The target was the DUF4314 domain-containing protein, with the sequence: MDAKIFNNLKIIYPVGTKVRLVKMDDPHPVPKGTLGTVIGVDDIGSLLVKWENGSCLNVLYGIDIVEKVK

The starting binder was an antibody Fv (heavy chain H:, light chain L:, each numbered sequentially, with target residues left unprefixed): VH: QVQLQQSGPRLVRPSQTLSLTCAISGDSISSSSALWSWIRQSPSRGLEWLGRTYYKSSWNNEYAVSVKSRITVNPDTSRNQFTLQLNSVTPEDTALYYCARLGLLSRSTVFDYWGQGTLVTVSS VL: QSALTQPASVSGSPGQSITISCTGTSSNIGINHPVTWYQQHPDKAPKVLLYYNSRRPSGVSSRFSGSKSGNTASLTISGLQAEDQADYHCSSVSTGTPRVFGGGTKLTVL

Backbone model:
């Protein structure tokens, strides 16, 4: 991962950012449309999210897709 | 495939610098998907993460608070290896030292490849 | 001491089930940081046993299972076998935070 993209993830998705899942590549994904709150960016550049359905699955940059919500 | 080979002295006197080297094969030290770490193990403290080096746009280092004033971890891209230097050692630094790769397994970061371990004794 | 608390030792007989706990705080395990479990046989480096709280890498027996509730993660070994005698370490994953390990649990198979 380019470190500019990694550092930009922290800027784009600061802790507290509200997101909605669009796409997740996982056998047991967070359902599309689920809302969550960003709790950090890990050291390989994934978003740590506390999902409203109770899931703690992270969002893999470049593979999964989220969108910001208000 | 990925292999980590450690080298360095196993006996170090108090107040000296402990120096270890970890040579990498099957991966690049500059890989954007990996962080290169030193971890030690002792009966009294178990596994203890010491620090890491990694490349993301530039070289980055992070160190455990407990050793931050004494530790340096340096990459050597020309030899595809990284080093540990721990200054001013005491007998409490006696431990089995590992280098390890922090890599991605599915959705988790894990220490997936480890060196063979080097038992370092600090004693006069 | 270790940031994550594990029992120092656990024992069981072949065929039994045992559980090893790993207790942290609301700032690591309790804030949904994924837990990794490592198995370490004598004179060997640790290897990944479970990742992301409960997922098994290829080649790890379904006898190994994991769970997490609140600040505590648990590793359960069912159908205990002699080769399960090893040290078990939990670890927490955190963004920008130093990696932390439990103190380790020595499993003895009697």
């Amino acid at each position: 991962m380019d470190a500019k993209i990694f550092n930009n993830l922290k800027i784009i998705y600061p802790v507290g950012t509200k997101v909605r899942l669009v796409k997740m590549d996982d056998p047991h994904p967070v359902p599309k449309g689920t809302l969550g709150t960003v709790i950090g960016v890990d050291d390989i550049g994934s978003l740590l999210v506390k999902w409203e359905n109770g899931s703690c699955l992270n969002v893999l940059y470049g593979i999964d897709i989220v969108e910001k919500v208000k | 495939q990925v292999q980590l080979q450690q080298s360095g002295p196993r006996l170090v006197r108090p107040s000296q610098t402990l120096s270890l080297t970890c040579a990498i094969s099957g991966d690049s030290i500059s890989s954007s998907s990996a962080l290169w770490s030193w971890i030690r193990q002792s009966p009294s403290r178990g596994l203890e993460w010491l620090g890491r080096t990694y490349y993301k746009s530039s070289w980055n280092n992070e160190y455990a608070v407990s050793v931050k004033s004494r530790i340096t971890v340096n990459p050597d891209t020309s030899r595809n290896q990284f080093t540990l230097q721990l200054n001013s050692v005491t007998p409490e630094d006696t431990a089995l030292y590992y280098c390890a790769r922090l890599g991605l397994l599915s959705r988790s970061t894990v220490f997936d490849y480890w060196g063979q371990g080097t038992l370092v004794t600090v004693s006069s | 001491q270790s940031a994550l608390t594990q029992p120092a030792s656990v024992s069981g007989s072949p065929g039994q089930s045992i559980t090893i706990s790993c207790t942290g705080t609301s700032s690591n395990i309790g804030i949904n940081h994924p837990v990794t479990w490592y198995q370490q046989h004598p004179d060997k480096a640790p290897k990944v046993l479970l990742y992301y709280n409960s997922r098994r890498p290829s080649g790890v027996s379904s006898r190994f299972s994991g769970s997490k509730s609140g600040n505590t993660a648990s590793l359960t070994i069912s159908g205990l076998q002699a080769e399960d005698q090893a040290d078990y370490h939990c670890s927490s994953v955190s963004t920008g935070t130093p990696r932390v390990f439990g103190g380790g649990t020595k499993l003895t198979v009697l």

Nothing reported here rests on a binding measurement; every structure and every outcome was predicted.

The first candidate combined L:Arg55Asn in CDR-L2 with L:Arg99Asn in CDR-L3. These arginines had formed salt bridges with the target's Asp26 and Asp43, respectively. The model estimated that the pair diminished binding. No reliable binding pose emerged, probably because neutral asparagines could not replace two charge pairs, although the share of each was not separated.

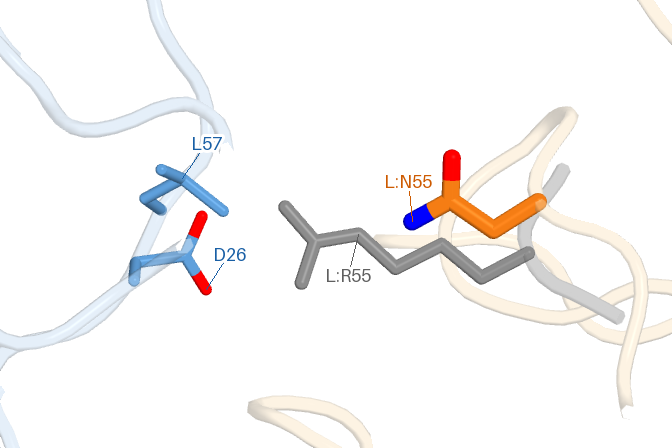
L:Arg55Asn is shown beside Asp26 and Leu57, with the old side chain gray, the new one orange and the target's residues blue. The close-ups each come from a single predicted structure, whose polar contacts are dashed; only those that persist from model to model count as bonds in the text.

The next candidate joined H:Leu35Trp in CDR-H1 to H:Ser57Arg in CDR-H2. The leucine had rested against Asp43, while the serine only grazed Asp2, Ala3 and Lys4. With both replacements made, the binder was predicted to bind about as well as the incumbent, the best design so far. The tryptophan lay against Ile44, and the arginine paired with Asp2 and touched Ile5. These contacts brought no evident net benefit, and neither replacement was kept.

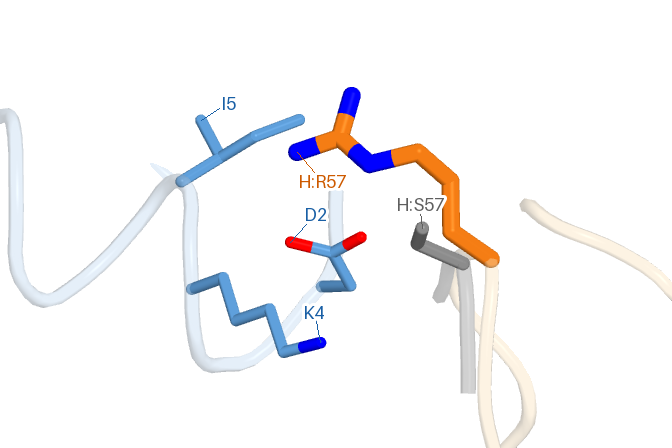
H:Ser57Arg is shown with Asp2, Lys4 and Ile5, the old binder superimposed on the new pose.

L:Tyr52Phe and L:Arg55Glu were then made together in CDR-L2. The tyrosine had hydrogen-bonded to the backbone of Cys56 and Asn58 and leaned on Cys56 and Leu57, while the arginine had paired with Asp26. The combination was of interest because it impaired predicted binding. The binder could not be placed with confidence. Phenylalanine lacks the hydrogen-bonding hydroxyl, and glutamate would set a negative charge near an aspartate, so either could have been responsible.

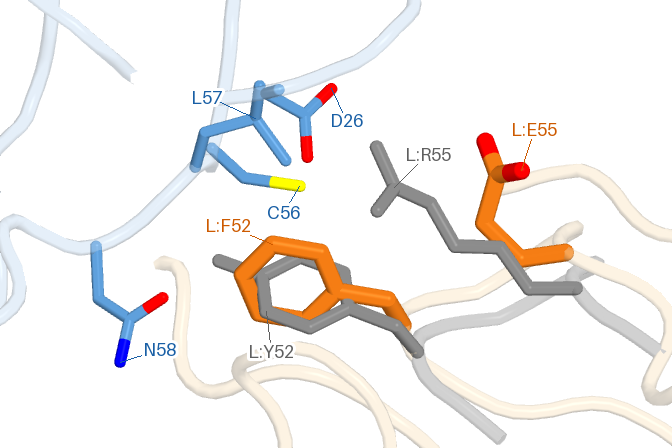
L:Tyr52Phe and L:Arg55Glu are shown with Asp26, Cys56, Leu57 and Asn58.

Another candidate paired H:Ser57Glu with L:Thr95Tyr in CDR-L3. Both original residues were peripheral, the serine brushing the target's N-terminal segment and the threonine Leu48. All told, this variant was expected to bind much as the incumbent did, and it was set aside. The glutamate met Ala3 and hydrogen-bonded to Asn7, whereas the tyrosine found no lasting partner. Opposite charges had now been accommodated at H:57, suggesting a permissive position.

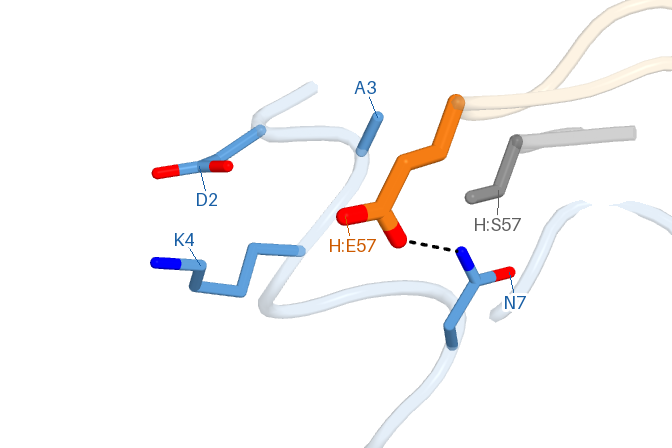
H:Ser57Glu is shown with Asp2, Ala3, Lys4 and Asn7.

H:Thr109Leu changed a CDR-H3 residue that sat against Ile44. Carrying this replacement, the modelled complex appeared about as stable as the incumbent, which stayed in place. Leucine preserved the Ile44 contact, while L:Asn32 moved from Cys56 to Ile39. The threonine hydroxyl therefore seemed dispensable beside this nonpolar partner.

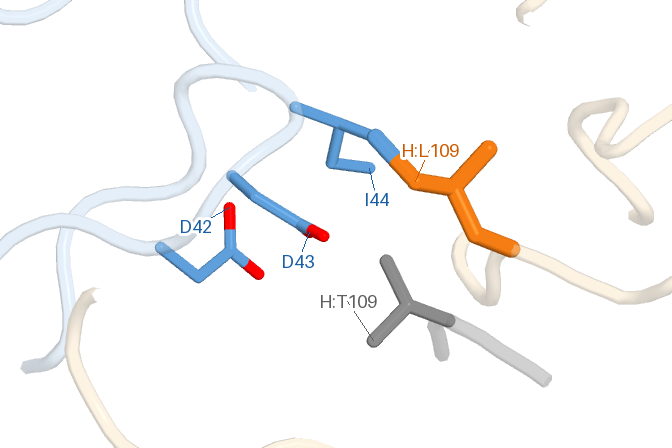
H:Thr109Leu is shown with Asp42, Asp43 and Ile44.

L:Thr95Asn revisited the threonine that lightly touched Leu48. The model estimated that binding was essentially unchanged, and the replacement was not retained. Like tyrosine before it, asparagine made no persistent contact, although L:Asn32 gained one with Ile39. Position L:95 probably contributed little to the interface.

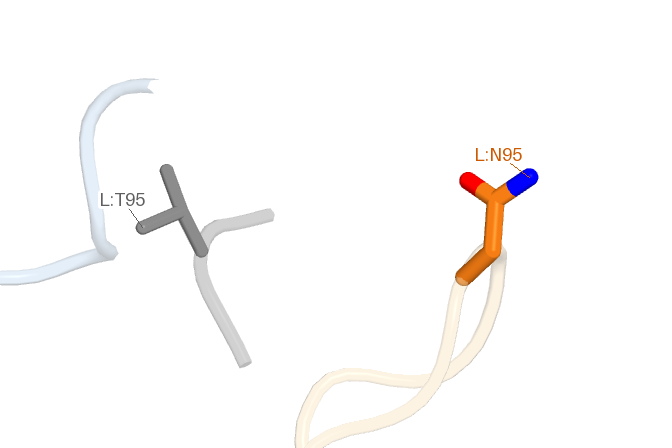
L:Thr95Asn is shown with the old binder superimposed on the new pose and no target residue near enough to be drawn.

H:Arg107Trp replaced a CDR-H3 residue with many partners. The arginine had lain against Met24, Asp26 and Leu60, hydrogen-bonded to the backbone of Asp25 and Asn58, and formed salt bridges with Asp26 and Asp64. With tryptophan there, the binder was predicted to bind far worse. No dependable arrangement of the complex was found. A rigid, uncharged indole presumably could not reproduce a flexible chain that crossed nonpolar surface and delivered a positive charge to two aspartates.

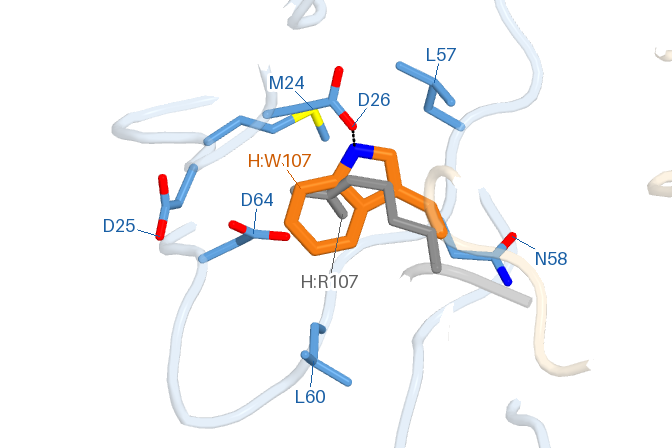
H:Arg107Trp is shown with Met24, Asp25, Asp26, Asn58, Leu60 and Asp64.

H:Thr109Ala shortened the threonine that rested on Ile44. This replacement merited attention because it improved computed binding, and the candidate became the incumbent. Alanine still touched Ile44, so the contacts did not explain the gain. Since leucine had been neutral, one possibility was that the site tolerated bulk but was best served by a small nonpolar group.

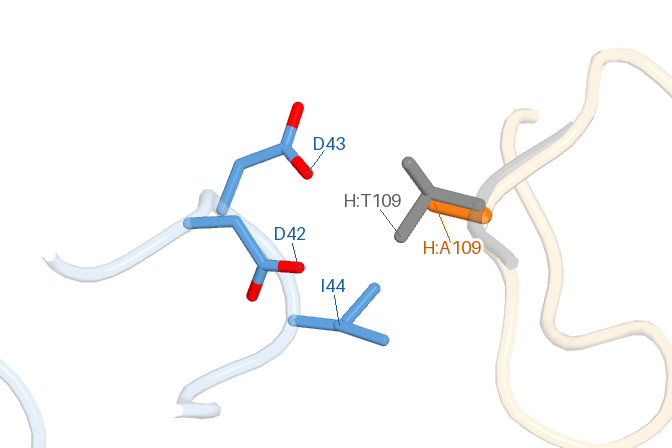
H:Thr109Ala is shown with Asp42, Asp43 and Ile44.

On that background, L:Asn32Leu altered a CDR-L1 residue that hydrogen-bonded to the backbone of Ser55 and touched Cys56. Overall, the variant bound no differently in the model and was not carried forward. Leucine settled against Ile39 and Lys50. Elsewhere, H:Ser57 and L:Tyr52 gained hydrogen bonds to the backbone of Ala3 and Cys56, respectively, while H:Lys56 lost contact with Asp2 and L:Ile31 with Ile39. The gains and losses may have cancelled.

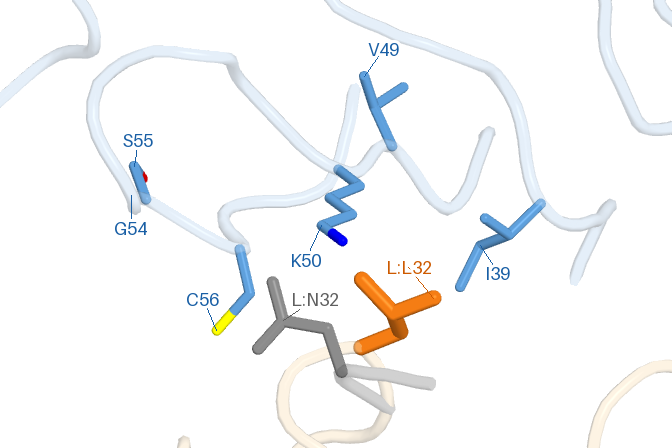
L:Asn32Leu is shown with Ile39, Lys50, Ser55 and Cys56.

H:Lys56Met and H:Ser57His changed neighbouring CDR-H2 residues. In the incumbent, the lysine lay along Met1, Asp2 and Ala3, and the serine hydrogen-bonded to Asp2. With both replacements, the predicted complex appeared less stable. Neither new residue held a steady contact, the binder shifted, and H:Arg107 lost a hydrogen bond to Asn58. This loop may have helped to orient the binder by holding the target's N-terminus, though neither replacement was tested alone.

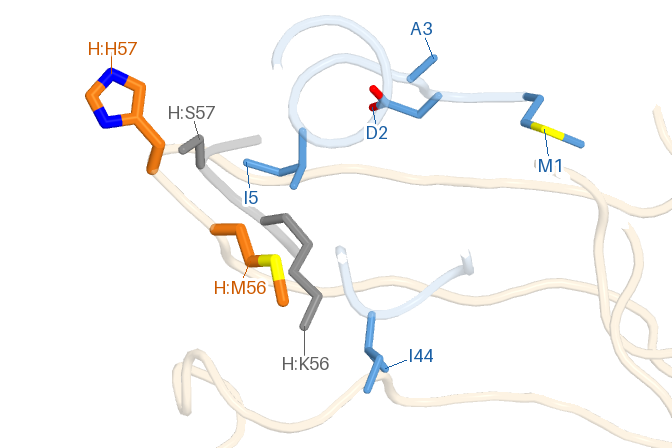
H:Lys56Met and H:Ser57His are shown with Met1, Asp2, Ala3, Ile5 and Ile44.

In CDR-L3, L:Val93Ser was combined with L:Pro98Leu. The valine had no consistent target contact, and the proline only skimmed Asp43. The model estimated that the pair boosted binding, and both passed into the new incumbent. Each new residue touched Asp43 only marginally, while L:Tyr52 gained a hydrogen bond to the backbone of Cys56. An indirect effect on loop shape was plausible, but it could not be assigned to either replacement.

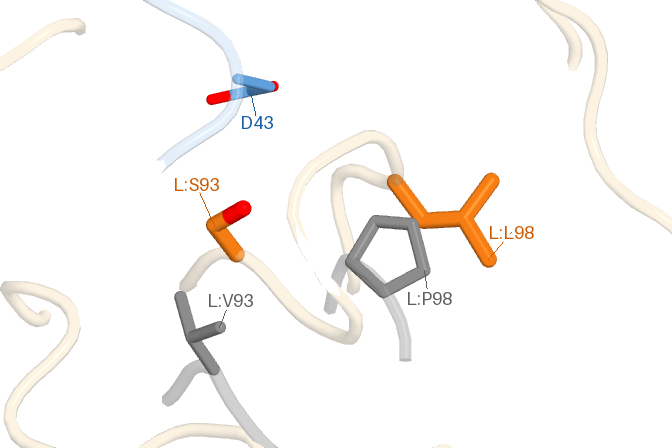
L:Val93Ser and L:Pro98Leu are shown with Asp43.

The following candidate carried H:Arg52Leu in CDR-H2 and H:Arg107Asn. The first arginine had lain against Asp43 in a salt bridge, and the second had held the network around Asp26 and Asp64. Once both were replaced, the binder was expected to bind far worse. No credible pose remained, probably because positive charge had been withdrawn from both acidic patches. The result agreed with that for H:Arg107Trp but did not isolate H:Arg52.

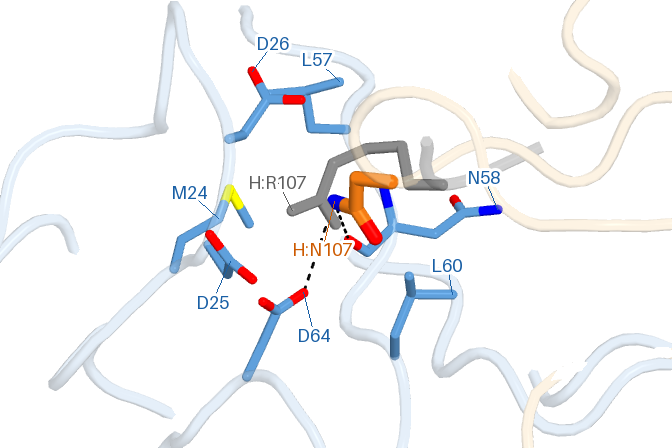
H:Arg107Asn is shown with Met24, Asp25, Asp26, Asn58, Leu60 and Asp64.

H:Arg52Lys was next paired with H:Lys56Tyr. The arginine had both packed and paired with Asp43, whereas the lysine by then only brushed Met1 and Ala3. The candidate was informative because it weakened modelled binding. H:Lys52 kept the salt bridge but not the packing, and the tyrosine lay against Met1, Asp2 and Ile5. Charge alone may not have substituted for the broad guanidinium group of arginine, although the tyrosine could also have carried a cost.

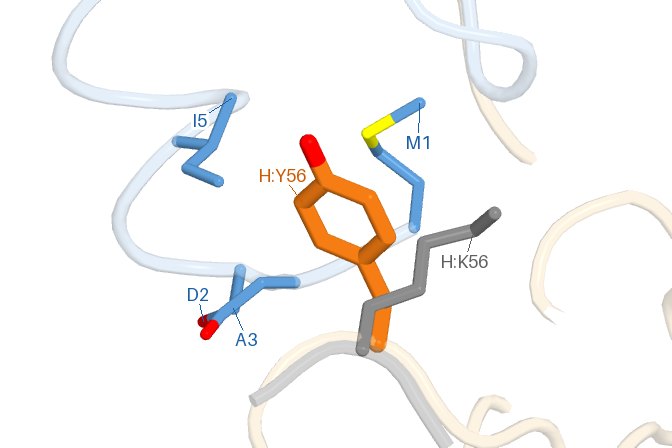
H:Lys56Tyr is shown with Met1, Asp2, Ala3 and Ile5.

H:Arg52Asn changed the same partner of Asp43 on its own. On balance, this variant was predicted to bind more weakly than the incumbent. Asparagine made no sustained contact with the target, which suggested that the position needed both reach and positive charge.

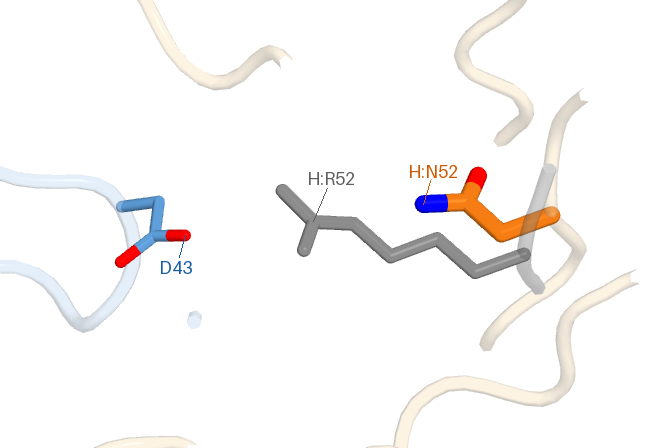
H:Arg52Asn is shown with Asp43.

L:Ile31Gly removed a CDR-L1 side chain that rested on Ile39. Carrying glycine, the computed complex appeared more stable than the incumbent, and the replacement was kept. Glycine only grazed Ile39 and Leu48, but L:Asn32 exchanged its Cys56 contact for a hydrogen bond to the backbone of Val49. H:Tyr54 also came to lie against Met1 and hydrogen-bond to its backbone. Less bulk or a more flexible loop may have let both chains seat more favorably.

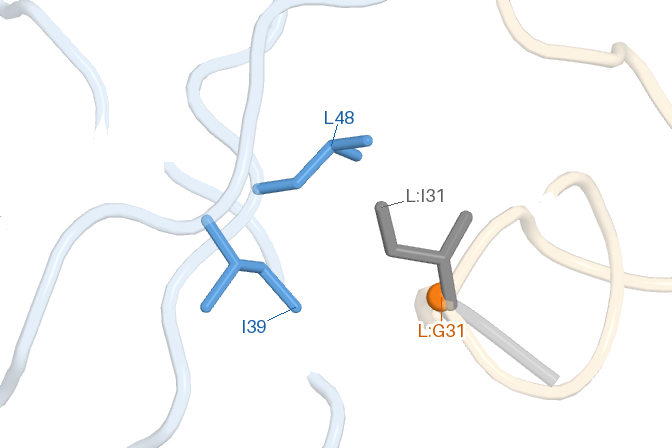
L:Ile31Gly is shown with Ile39 and Leu48.

The best design overall thus carried H:Thr109Ala, L:Ile31Gly, L:Val93Ser and L:Pro98Leu. Its interface was modelled with confidence, and it was predicted to bind far better than the starting binder. Its sequence was: VH: QVQLQQSGPRLVRPSQTLSLTCAISGDSISSSSALWSWIRQSPSRGLEWLGRTYYKSSWNNEYAVSVKSRITVNPDTSRNQFTLQLNSVTPEDTALYYCARLGLLSRSAVFDYWGQGTLVTVSS VL: QSALTQPASVSGSPGQSITISCTGTSSNIGGNHPVTWYQQHPDKAPKVLLYYNSRRPSGVSSRFSGSKSGNTASLTISGLQAEDQADYHCSSSSTGTLRVFGGGTKLTVL

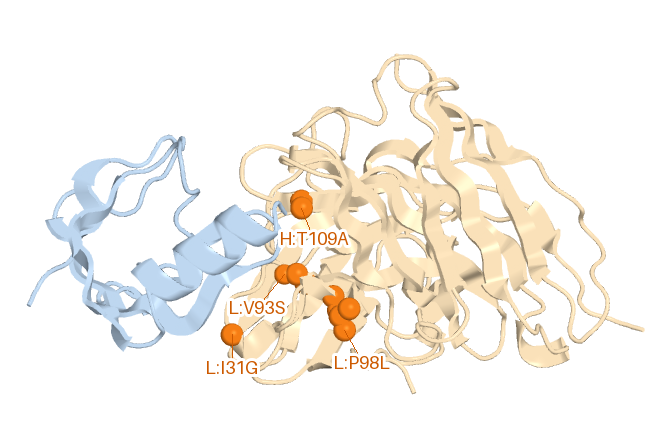
The whole final complex is shown with the target pale blue, the binder pale orange and the side chains that differ from the start as orange spheres.

Taken together, the predictions favored a binder that met the target's acidic loops with arginines. H:Arg107 engaged Asp26 and Asp64, and H:Arg52 engaged Asp43, each supported by a single replacement. L:Arg55 at Asp26, L:Arg99 at Asp43 and the backbone-binding L:Tyr52 also appeared worth keeping, as did the polar H:Lys56 and H:Ser57 at the N-terminus, although that evidence came only from paired replacements.

Around these anchors, the predictions favored small residues, namely alanine at H:109 beside Ile44 and glycine at L:31 near Ile39, together with the L:Ser93 and L:Leu98 pair. Larger side chains at H:35, H:57 and L:95 brought no evident advantage. The changes to avoid were those that neutralized or reversed the charge of an anchoring arginine, above all H:Arg107.